A tyrosine near the target's C-terminus sat where a short helix met a patch of leucine and isoleucine side chains on the neighbouring strands. The target was a CREG-like beta-barrel domain-containing protein from the Peronosporaceae, possibly just one domain of it, and the binder was a 71-residue minibinder. Nothing was measured in a laboratory: every structure and every effect described here was computed.

Target sequence: MVHENVWATISTISVQFSGVPYGHTVSYSDGIGYSKKNSTGKLFFYITQLDATGADLSVNSTASVALTMAQEGIHACVMDVEDPTCWKLTMIGHIVPVSGTQRFDAEKALFSKHPQMKHWPPTHGFLPYVLDIDNIVLLDFYGGVKHVPVDEYYEIQL

Starting binder sequence: GELSLAELADKVREALSRIDNTRLIIKFIRMLVAGAFFDDDDDDDDDDEDEENREFLQEMWDDFKEEGVVQ

Folding the sequences together gives this model.
């Protein structure tokens, strides 16, 4: 079975719990369809301020996004999810609404990977958001922590 | 013979621990963000996605060889 893993855990600063770190499971997309040539490296989300995720971000857009090898399946991290052979990617920044000129591209990227989002209630105010990246950190096996320059991250084409 | 998708993915992941080349690390991260995860449990008809993922993994492996990181 081939998986296209286009979901992540984001951490926000909770309104409901007075600033406590709060984890949310979210869908995302970085490009139209599944062709890697269309990858942009931008993480788009589809968020309403009516849920906890959107409520938190409307007050403090600071967030982190976590991806892990463990998302490939229950057998992906053979030794353990904390084992160094199970890679972990953290991106830190601000999750903010996309600008008006970018909105159509963001929606195309989101709906091409998550077509069910088109059926989400239009009266609930779902909007595209994007992670404005400040830091990129990969924990890559026994080699320790790798920090990646954001400008170079965007310059790579797949 | 030719490596399976899972075998190729394992080799790429093992080689990643030895890499200090920023370009290759960033390429790996961009593949992760694009949703390219590799599972060799292929018992359905969705082979187009496996072929694209294999092409990306093979391209990374070739890049590792050009940089002298692996054989």
């Amino acid at each position: 079975m081939v998986h296209e893993n286009v979901w992540a855990t984001i951490s926000t600063i909770s309104v409901q719990f007075s600033g406590v770190p709060y984890g949310h499971t979210v869908s995302y997309s970085d490009g139209i369809g599944y062709s890697k040539k269309n990858s942009t490296g931008k993480l788009f989300f589809y968020i309403t301020q009516l849920d906890a995720t959107g409520a938190d971000l409307s007050v403090n857009s600071t967030a982190s996004v976590a991806l892990t090898m463990a998302q490939e399946g229950i057998h992906a991290c053979v030794m353990d999810v904390e084992d160094p052979t199970c890679w972990k990617l953290t991106m830190i920044g601000h999750i903010v609404p996309v600008s008006g000129t970018q909105r159509f591209d963001a929606e195309k990227a989101l709906f091409s990977k998550h077509p069910q989002m088109k059926h989400w209630p239009p009266t609930h105010g779902f909007l595209p958001y994007v992670l404005d990246i400040d830091n990129i950190v990969l924990l890559d096996f026994y080699g320790g922590v790798k920090h990646v320059p954001v400008d170079e991250y965007y310059e790579i084409q797949l | 013979g030719e490596l399976s998708l899972a075998e190729l993915a394992d080799k790429v992941r093992e080689a990643l621990s030895r890499i200090d080349n920023t370009r290759l690390i960033i390429k790996f991260i961009r593949m992760l963000v694009a949703g390219a995860f590799f599972d060799d449990d292929d018992d359905d008809d969705d082979d187009d996605e496996d072929e694209e993922n294999r092409e990306f993994l093979q391209e990374m492996w070739d890049d590792f060889k050009e940089e002298g990181v692996v054989q």

The tyrosine was the target's Y153. The binder laid its second helix across it, contacting it through I26, I29, R30 and V33. The binder's first helix approached the target's F141, and a long acidic loop led to a third helix near the target's K36 and L158. Each design was made from, and compared with, the best one so far, called the parent. Substituted positions always belong to the binder, and the residues they touch to the target.

The first design combined R13K/F37Y/D50E. R13, in the first helix, had packed on M69 and F141, and the loop residue F37 on N5, E72 and W87, while D50 in the third helix had no lasting contact. The design ranked level with the parent and was set aside. K13 formed a salt bridge with E72 and Y37 hydrogen-bonded to that residue's backbone, but the M69, N5 and W87 contacts were gone, so gains and losses may have cancelled.

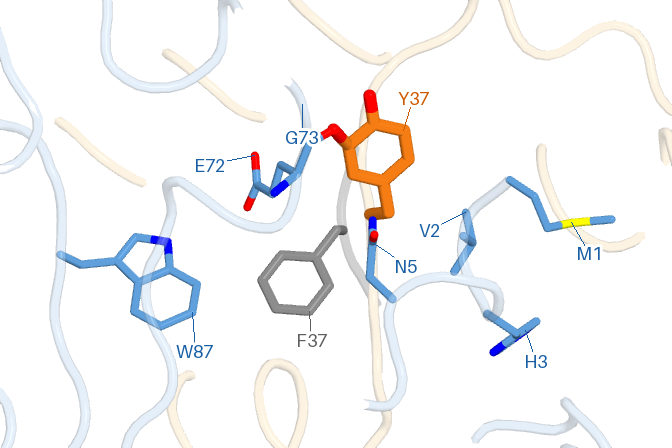
F37Y near the target's V2, N5, E72 and W87, with the old side chain gray, the new one orange and target residues blue. These views use one predicted model apiece and draw its polar contacts as dashes; a bond that most other predictions lack is treated as absent in the text.

R13A then cut the same arginine, which lay against M69 and F141, down to a methyl group. This design was expected to be a stronger binder and became the parent. A13 still touched F141, and the binder gained a backbone hydrogen bond from L16 to K146, along with packing of F28 on W87 and F38 on E72. Removing a long, charged side chain probably let the first helix settle more favorably.

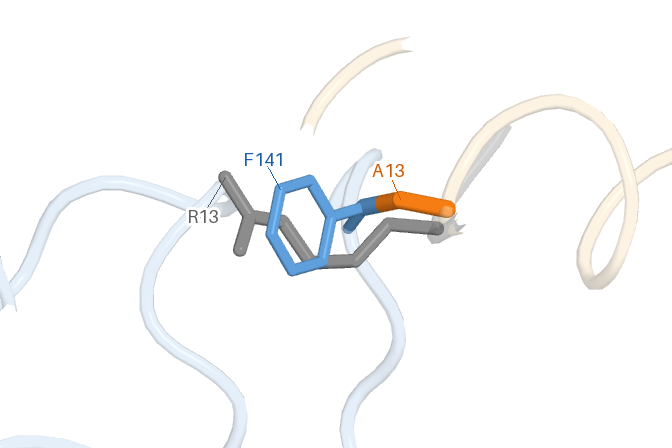
R13A beside the target's F141, with the old binder laid onto the new pose.

A13W/L16D/V33N altered that alanine by F141, the leucine whose backbone bonded to K146, and a second-helix valine that packed on D30, L43 and M91 and made a backbone hydrogen bond to Y28. The design ranked far lower, and no reliable complex was predicted. A polar amide would plausibly be costly against L43 and M91, but the bulky tryptophan or the new charge could equally have been responsible.

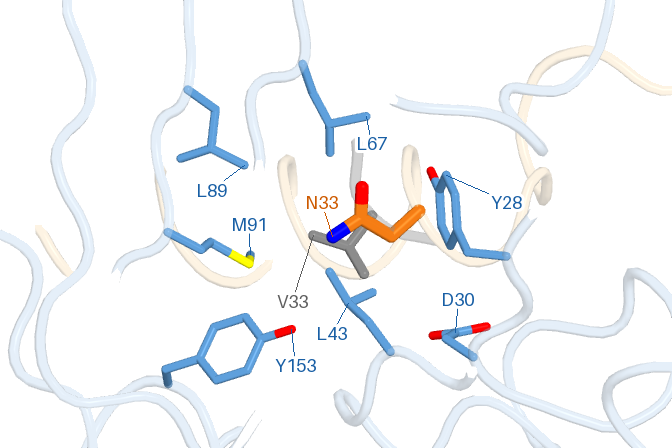
V33N among the target's Y28, D30, L43, M91 and Y153.

I25V removed a methyl group from a second-helix residue that rested on K146. The ranking was essentially unchanged, and the parent stayed. Valine kept the contact, suggesting that the shorter branched side chain was enough to meet the lysine's hydrocarbon stem.

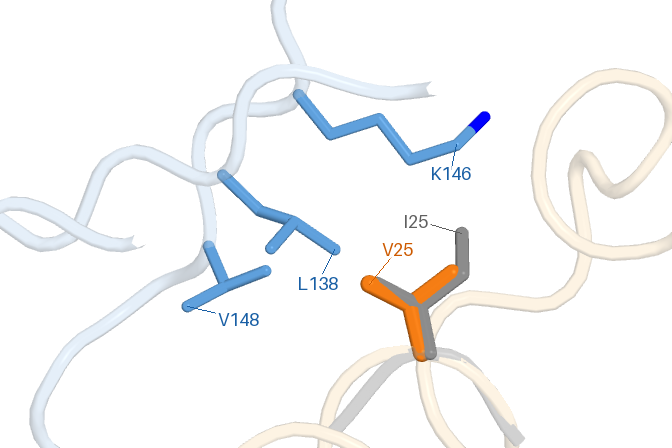
I25V near the target's L138, K146 and V148.

F37W enlarged the loop aromatic that packed on E72. The result was expected to be a weaker binder, and its placement on the target was uncertain. With no trustworthy contacts to inspect, one could only infer that the fused rings of tryptophan fitted poorly where phenylalanine had sat.

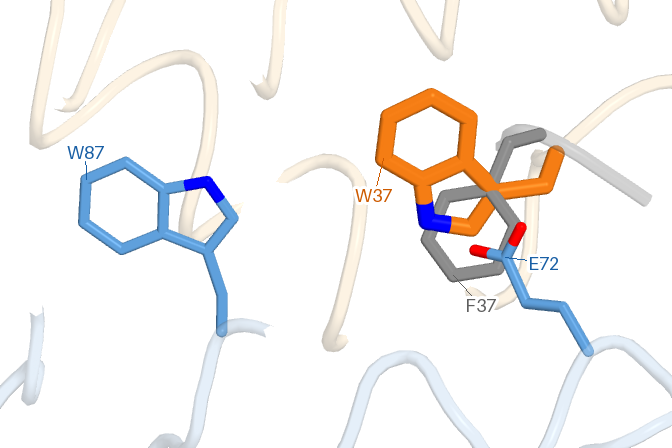
F37W beside the target's E72 and W87.

S17A/I26A made two side chains smaller. S17, in the first helix, had only grazed D140, Y142 and K146, whereas I26, in the second, had packed on V148, E152, Y153 and I156. The design ranked higher, and both substitutions were carried forward. The binder shifted, A17 made backbone hydrogen bonds to D140 and K146, and A26 retained only I156. The binder's T22 now packed on P149 and hydrogen-bonded to E152, and its R23 formed a salt bridge with E155. Less bulk seemed to permit a better seating, although neither substitution was tested alone.

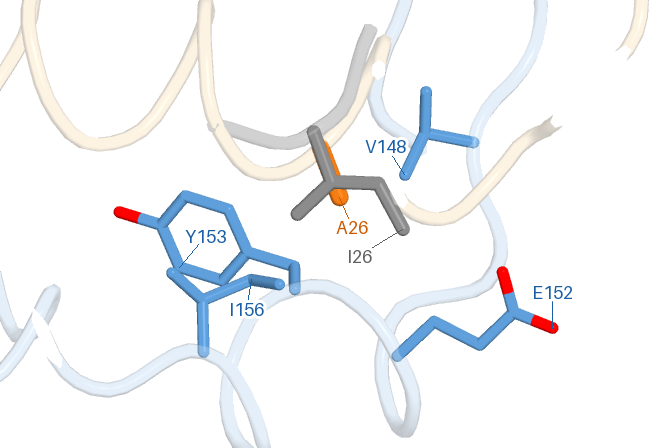
I26A facing the target's V148, E152, Y153 and I156.

E49Q neutralized a third-helix glutamate that touched the target's N-terminal M1. Predicted binding stayed about the same, and the substitution was not kept. Q49 merely brushed Y34, so the charge at this peripheral position appeared to matter little.

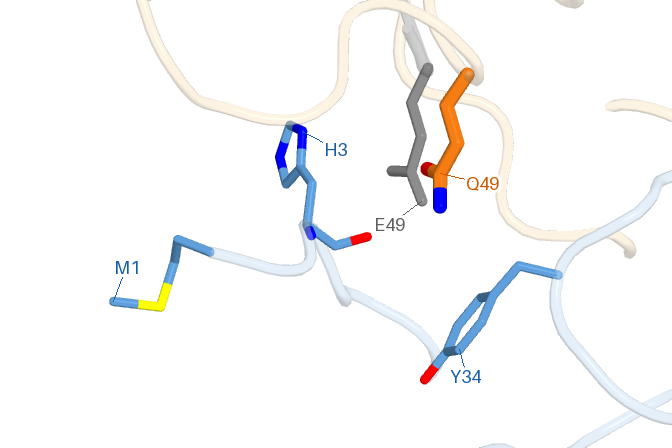
E49Q near the target's M1, H3 and Y34.

F37Y was next made alone, adding a hydroxyl to the ring that lay on E72. It ranked alongside the parent, which was retained. Y37 kept E72 and also reached E4. Taken with the tryptophan result, this suggested that the position accepted a six-membered ring, with or without a hydroxyl, more readily than a broader one.

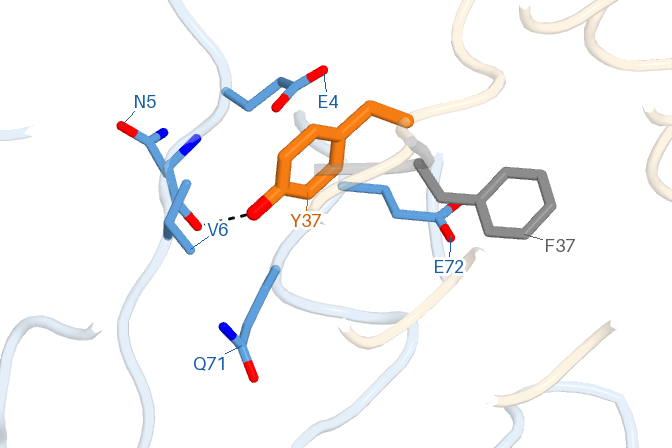
F37Y near the target's E4, N5 and E72.

K27W/R30G/F56Q changed residues around the target's C-terminal end. K27 had packed on I156, and F56 on K36 and L158. R30 had hydrogen-bonded to S39 and to the backbones of S39, Y153 and I156, while packing on T40, G41, Y153, I156 and L158. A much weaker binder was predicted, with no dependable pose. Glycine could supply none of the arginine's side-chain bonds and tends to destabilize helices, making R30G the likeliest cause, though the other substitutions may have contributed.

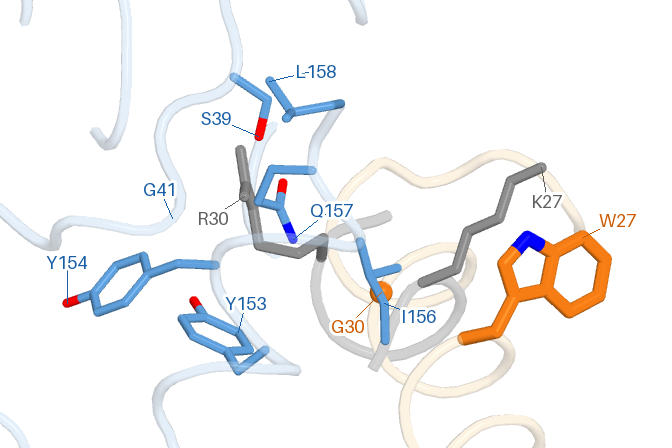
R30G and K27W near the target's S39, Y153, I156 and L158.

In T22D/A26L/F38H, the threonine had packed on P149 and hydrogen-bonded to E152, the alanine had touched I156, and the loop phenylalanine had just reached E72. This design ranked lower. L26 regained the packing that isoleucine once made, and H38 met Y34, but D22 put a negative charge beside E152. The binder moved, and its R23 lost the salt bridge to E155. Repulsion, renewed bulk or both could have outweighed the added packing.

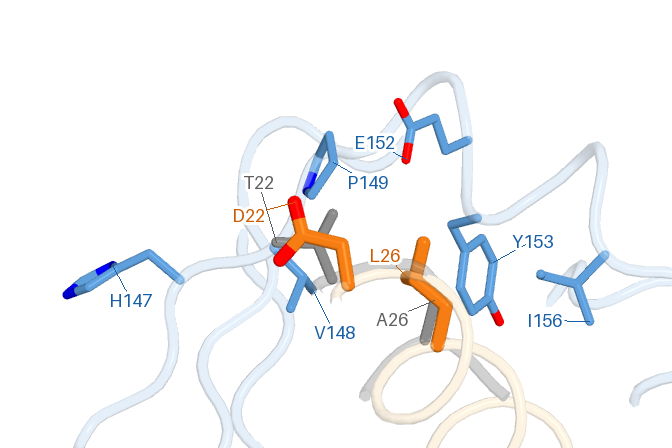
A26L and T22D near the target's V148, P149, E152, Y153 and I156.

F28M/F37G replaced two aromatic rings, one in the second helix against L138 and one in the loop against E72. The ranking fell sharply, and the binder could not be placed with confidence. Trading rigid rings for a flexible chain and a bare backbone probably cost both packing and order, in proportions that remained unknown.

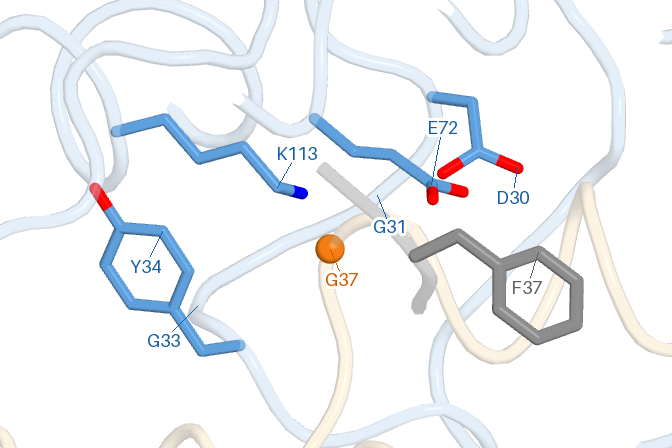
F37G near the target's D30, Y34 and E72, with the variant laid onto the earlier design's pose.

A17V added branching where the binder's backbone bonded to D140 and K146. The design was expected to bind more weakly. V17 packed on both residues but lost the hydrogen bond to D140, and the binder shifted so that its I29 left L138 and its F37 left E72. Valine was apparently too large for so close an approach of the backbone.

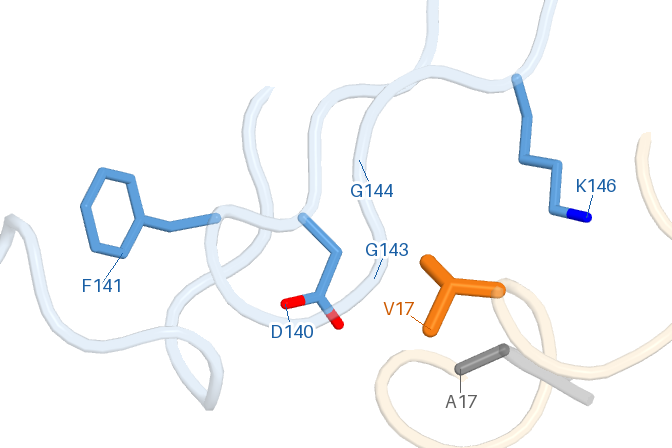
A17V beside the target's D140, F141 and K146.

E14L/I29F/F37Y involved a first-helix glutamate resting on F141, the ring on E72, and an isoleucine nested among L89, I136, L138, V148 and Y153. It ranked below the parent. L14 made only a glancing contact with T85, F29 lost Y153, and the binder's A17 no longer bonded to D140. Because F37Y had been neutral alone, suspicion fell on the other two, perhaps on a flat ring fitting badly into a hollow that had held isoleucine.

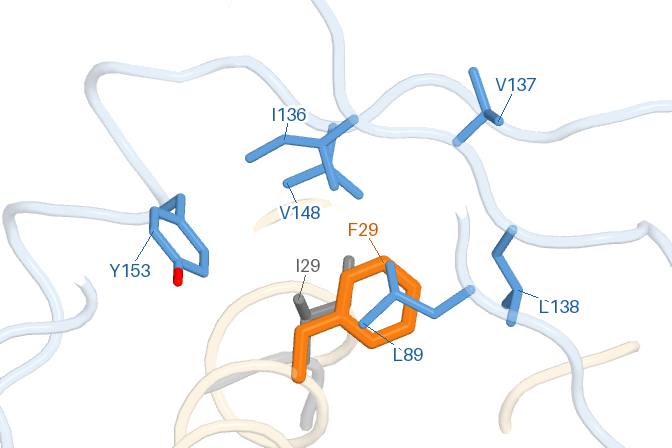
I29F among the target's L89, I136, L138, V148 and Y153.

D40L replaced an aspartate in the acidic loop that had no persistent contact with the target. The design was expected to be a stronger binder and took over as parent. L40 packed on E72 and formed a backbone-to-backbone hydrogen bond with it. The binder's F38 reached V6 and its L32 reached L89, although its R23 let go of E155. Exchanging a negative charge for a nonpolar side chain likely helped the loop lie against the target's glutamate.

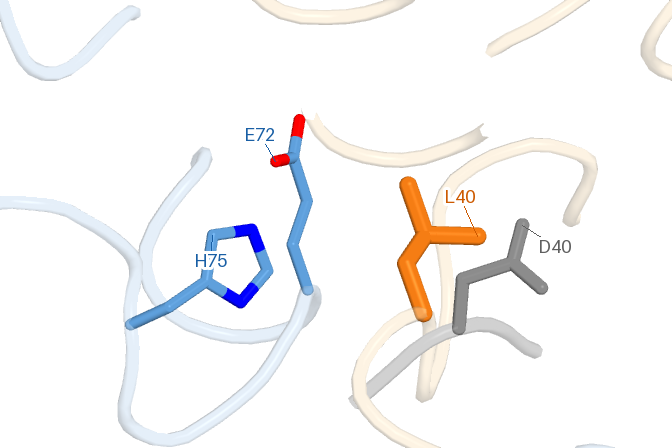
D40L beside the target's E72 and H75.

A13L/I19V enlarged the alanine by F141 and shortened a loop residue whose backbone bonded to K146. The pair ranked higher and was kept. L13 packed on W87, a suitably nonpolar partner, and V19 preserved the backbone bond. The binder's R23 recovered E155 and gained a backbone hydrogen bond to E152. The benefit could not be assigned to either substitution separately.

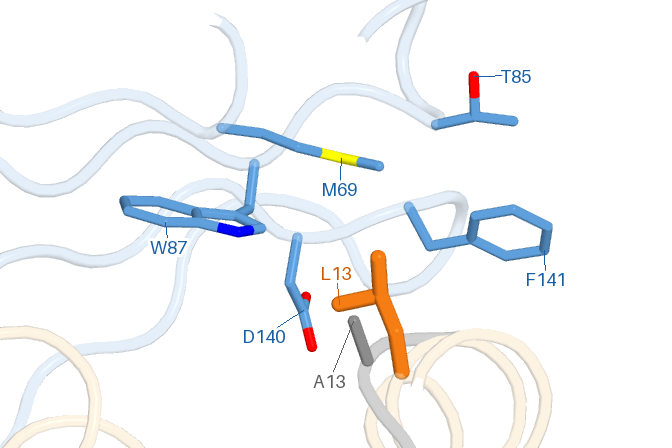
A13L near the target's W87, D140 and F141.

I29A truncated the isoleucine that packed on L89, I136, L138, V148 and Y153. A weaker binder was predicted. A29 made only faint contact with L89, V148 and Y153, and the binder's I25 also lost V148. The methyl group presumably left the hydrophobic hollow underfilled.

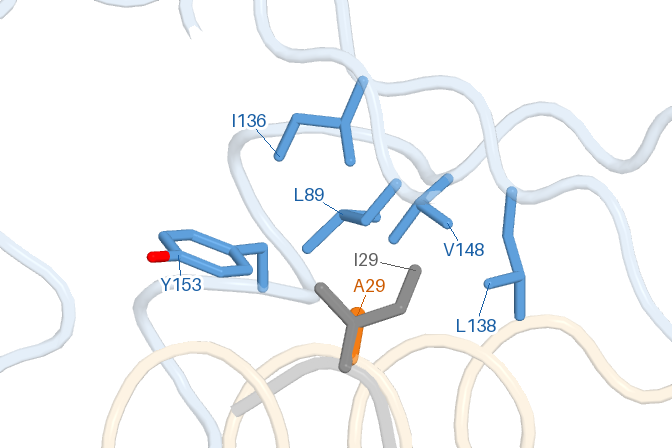
I29A among the target's L89, I136, L138, V148 and Y153.

L16Q/I25M/I29A joined that truncation to substitutions of L16, which packed on D140 and bonded to K146 through its backbone, and I25, which lay on K146 and V148. This design ranked far lower. In a shifted pose, Q16 hydrogen-bonded to W87 instead of K146, M25 lost V148, and A29 packed only on L89 and Y153. The drop exceeded that for I29A alone, implying a further cost from L16Q, I25M or both.

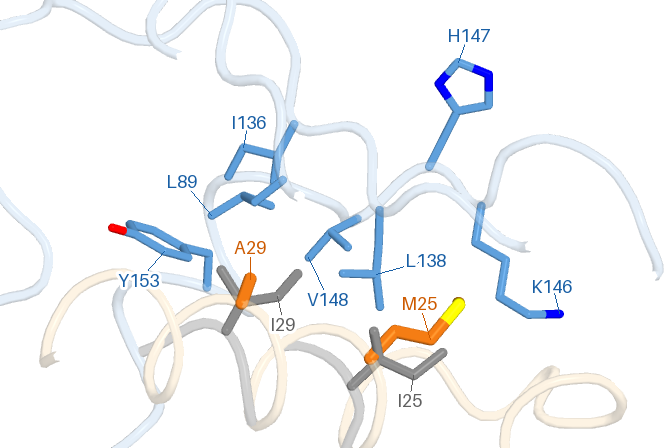
I29A and I25M near the target's L89, L138, K146, V148 and Y153.

D44L placed leucine farther along the acidic loop, where the aspartate had scarcely touched M1. The ranking did not move appreciably, and the parent stood. L44 found no stable partner. Unlike at position 40, there seemed to be no target surface close enough to reward a nonpolar side chain.

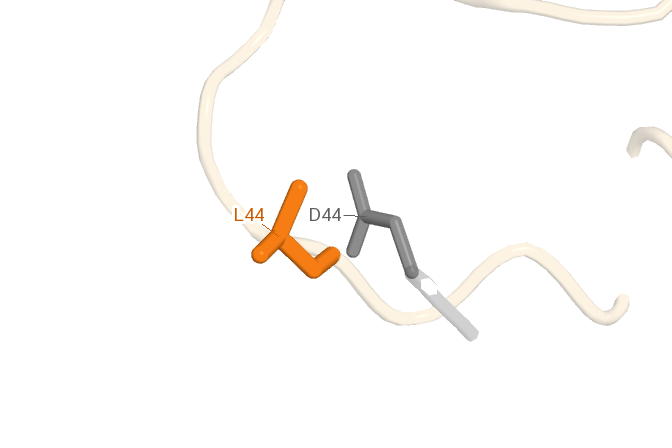
D44L, with the old binder laid onto the new pose and no target residue near enough to draw.

A6L/L13A/A36V changed a first-helix alanine with no regular contact, the leucine on W87, and a loop alanine that grazed K36. The design was expected to be a stronger binder and became the parent. L6 packed on E72 and H75, V36 packed on K36, and A13 only skimmed W87 and D140. The new nonpolar contacts at the edges of the site may have more than repaid the loss at position 13, but the three effects were not separated.

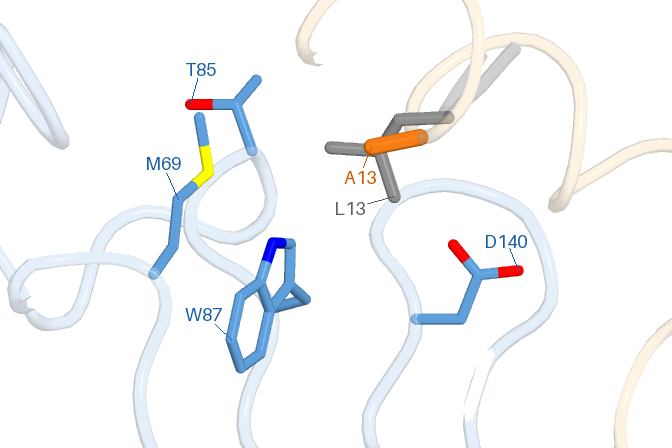
L13A near the target's M69, T85, W87 and D140.

That design, A6L/R13A/S17A/I19V/I26A/A36V/D40L relative to the start, was the best overall. It ranked far higher than the starting binder, and its interface was predicted with confidence.

Final binder sequence: GELSLLELADKVAEALARVDNTRLIAKFIRMLVAGVFFDLDDDDDDDDEDEENREFLQEMWDDFKEEGVVQ

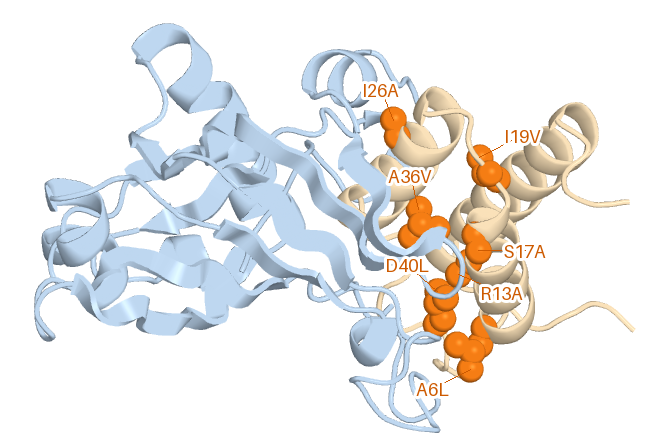
The final complex, with the target pale blue, the binder pale orange and side chains that differ from the start shown as orange spheres.

Against this target, the predictions favored an interface built on the binder's second helix. Isoleucine at position 29 filled the hollow of the target's L89, I136, L138, V148 and Y153, and every design with alanine or phenylalanine there ranked lower. The binder's R30 supplied hydrogen bonds around the target's S39, Y153 and I156, while its F28 and V33 covered nonpolar surface, although these three were only ever replaced alongside other residues.

Around that core, the predictions favored room for the backbone to approach the target's D140 and K146: alanine rather than valine at 17, leucine retained at 16, and alanine or leucine over arginine at 13. The better designs also had alanine at 26 and threonine at 22, with isoleucine or valine acceptable at 25. Near the target's E72, they had phenylalanine at 37, where tyrosine served equally well, and leucine at 40, while leucine at 6 and valine at 36 accompanied a further gain. The features to avoid were tryptophan at 37 and, less certainly, glycine at 30 or 37, polar residues at 16 or 33, and an acid facing the target's E152. Substitutions at the outlying positions 44 and 49 made no predicted difference.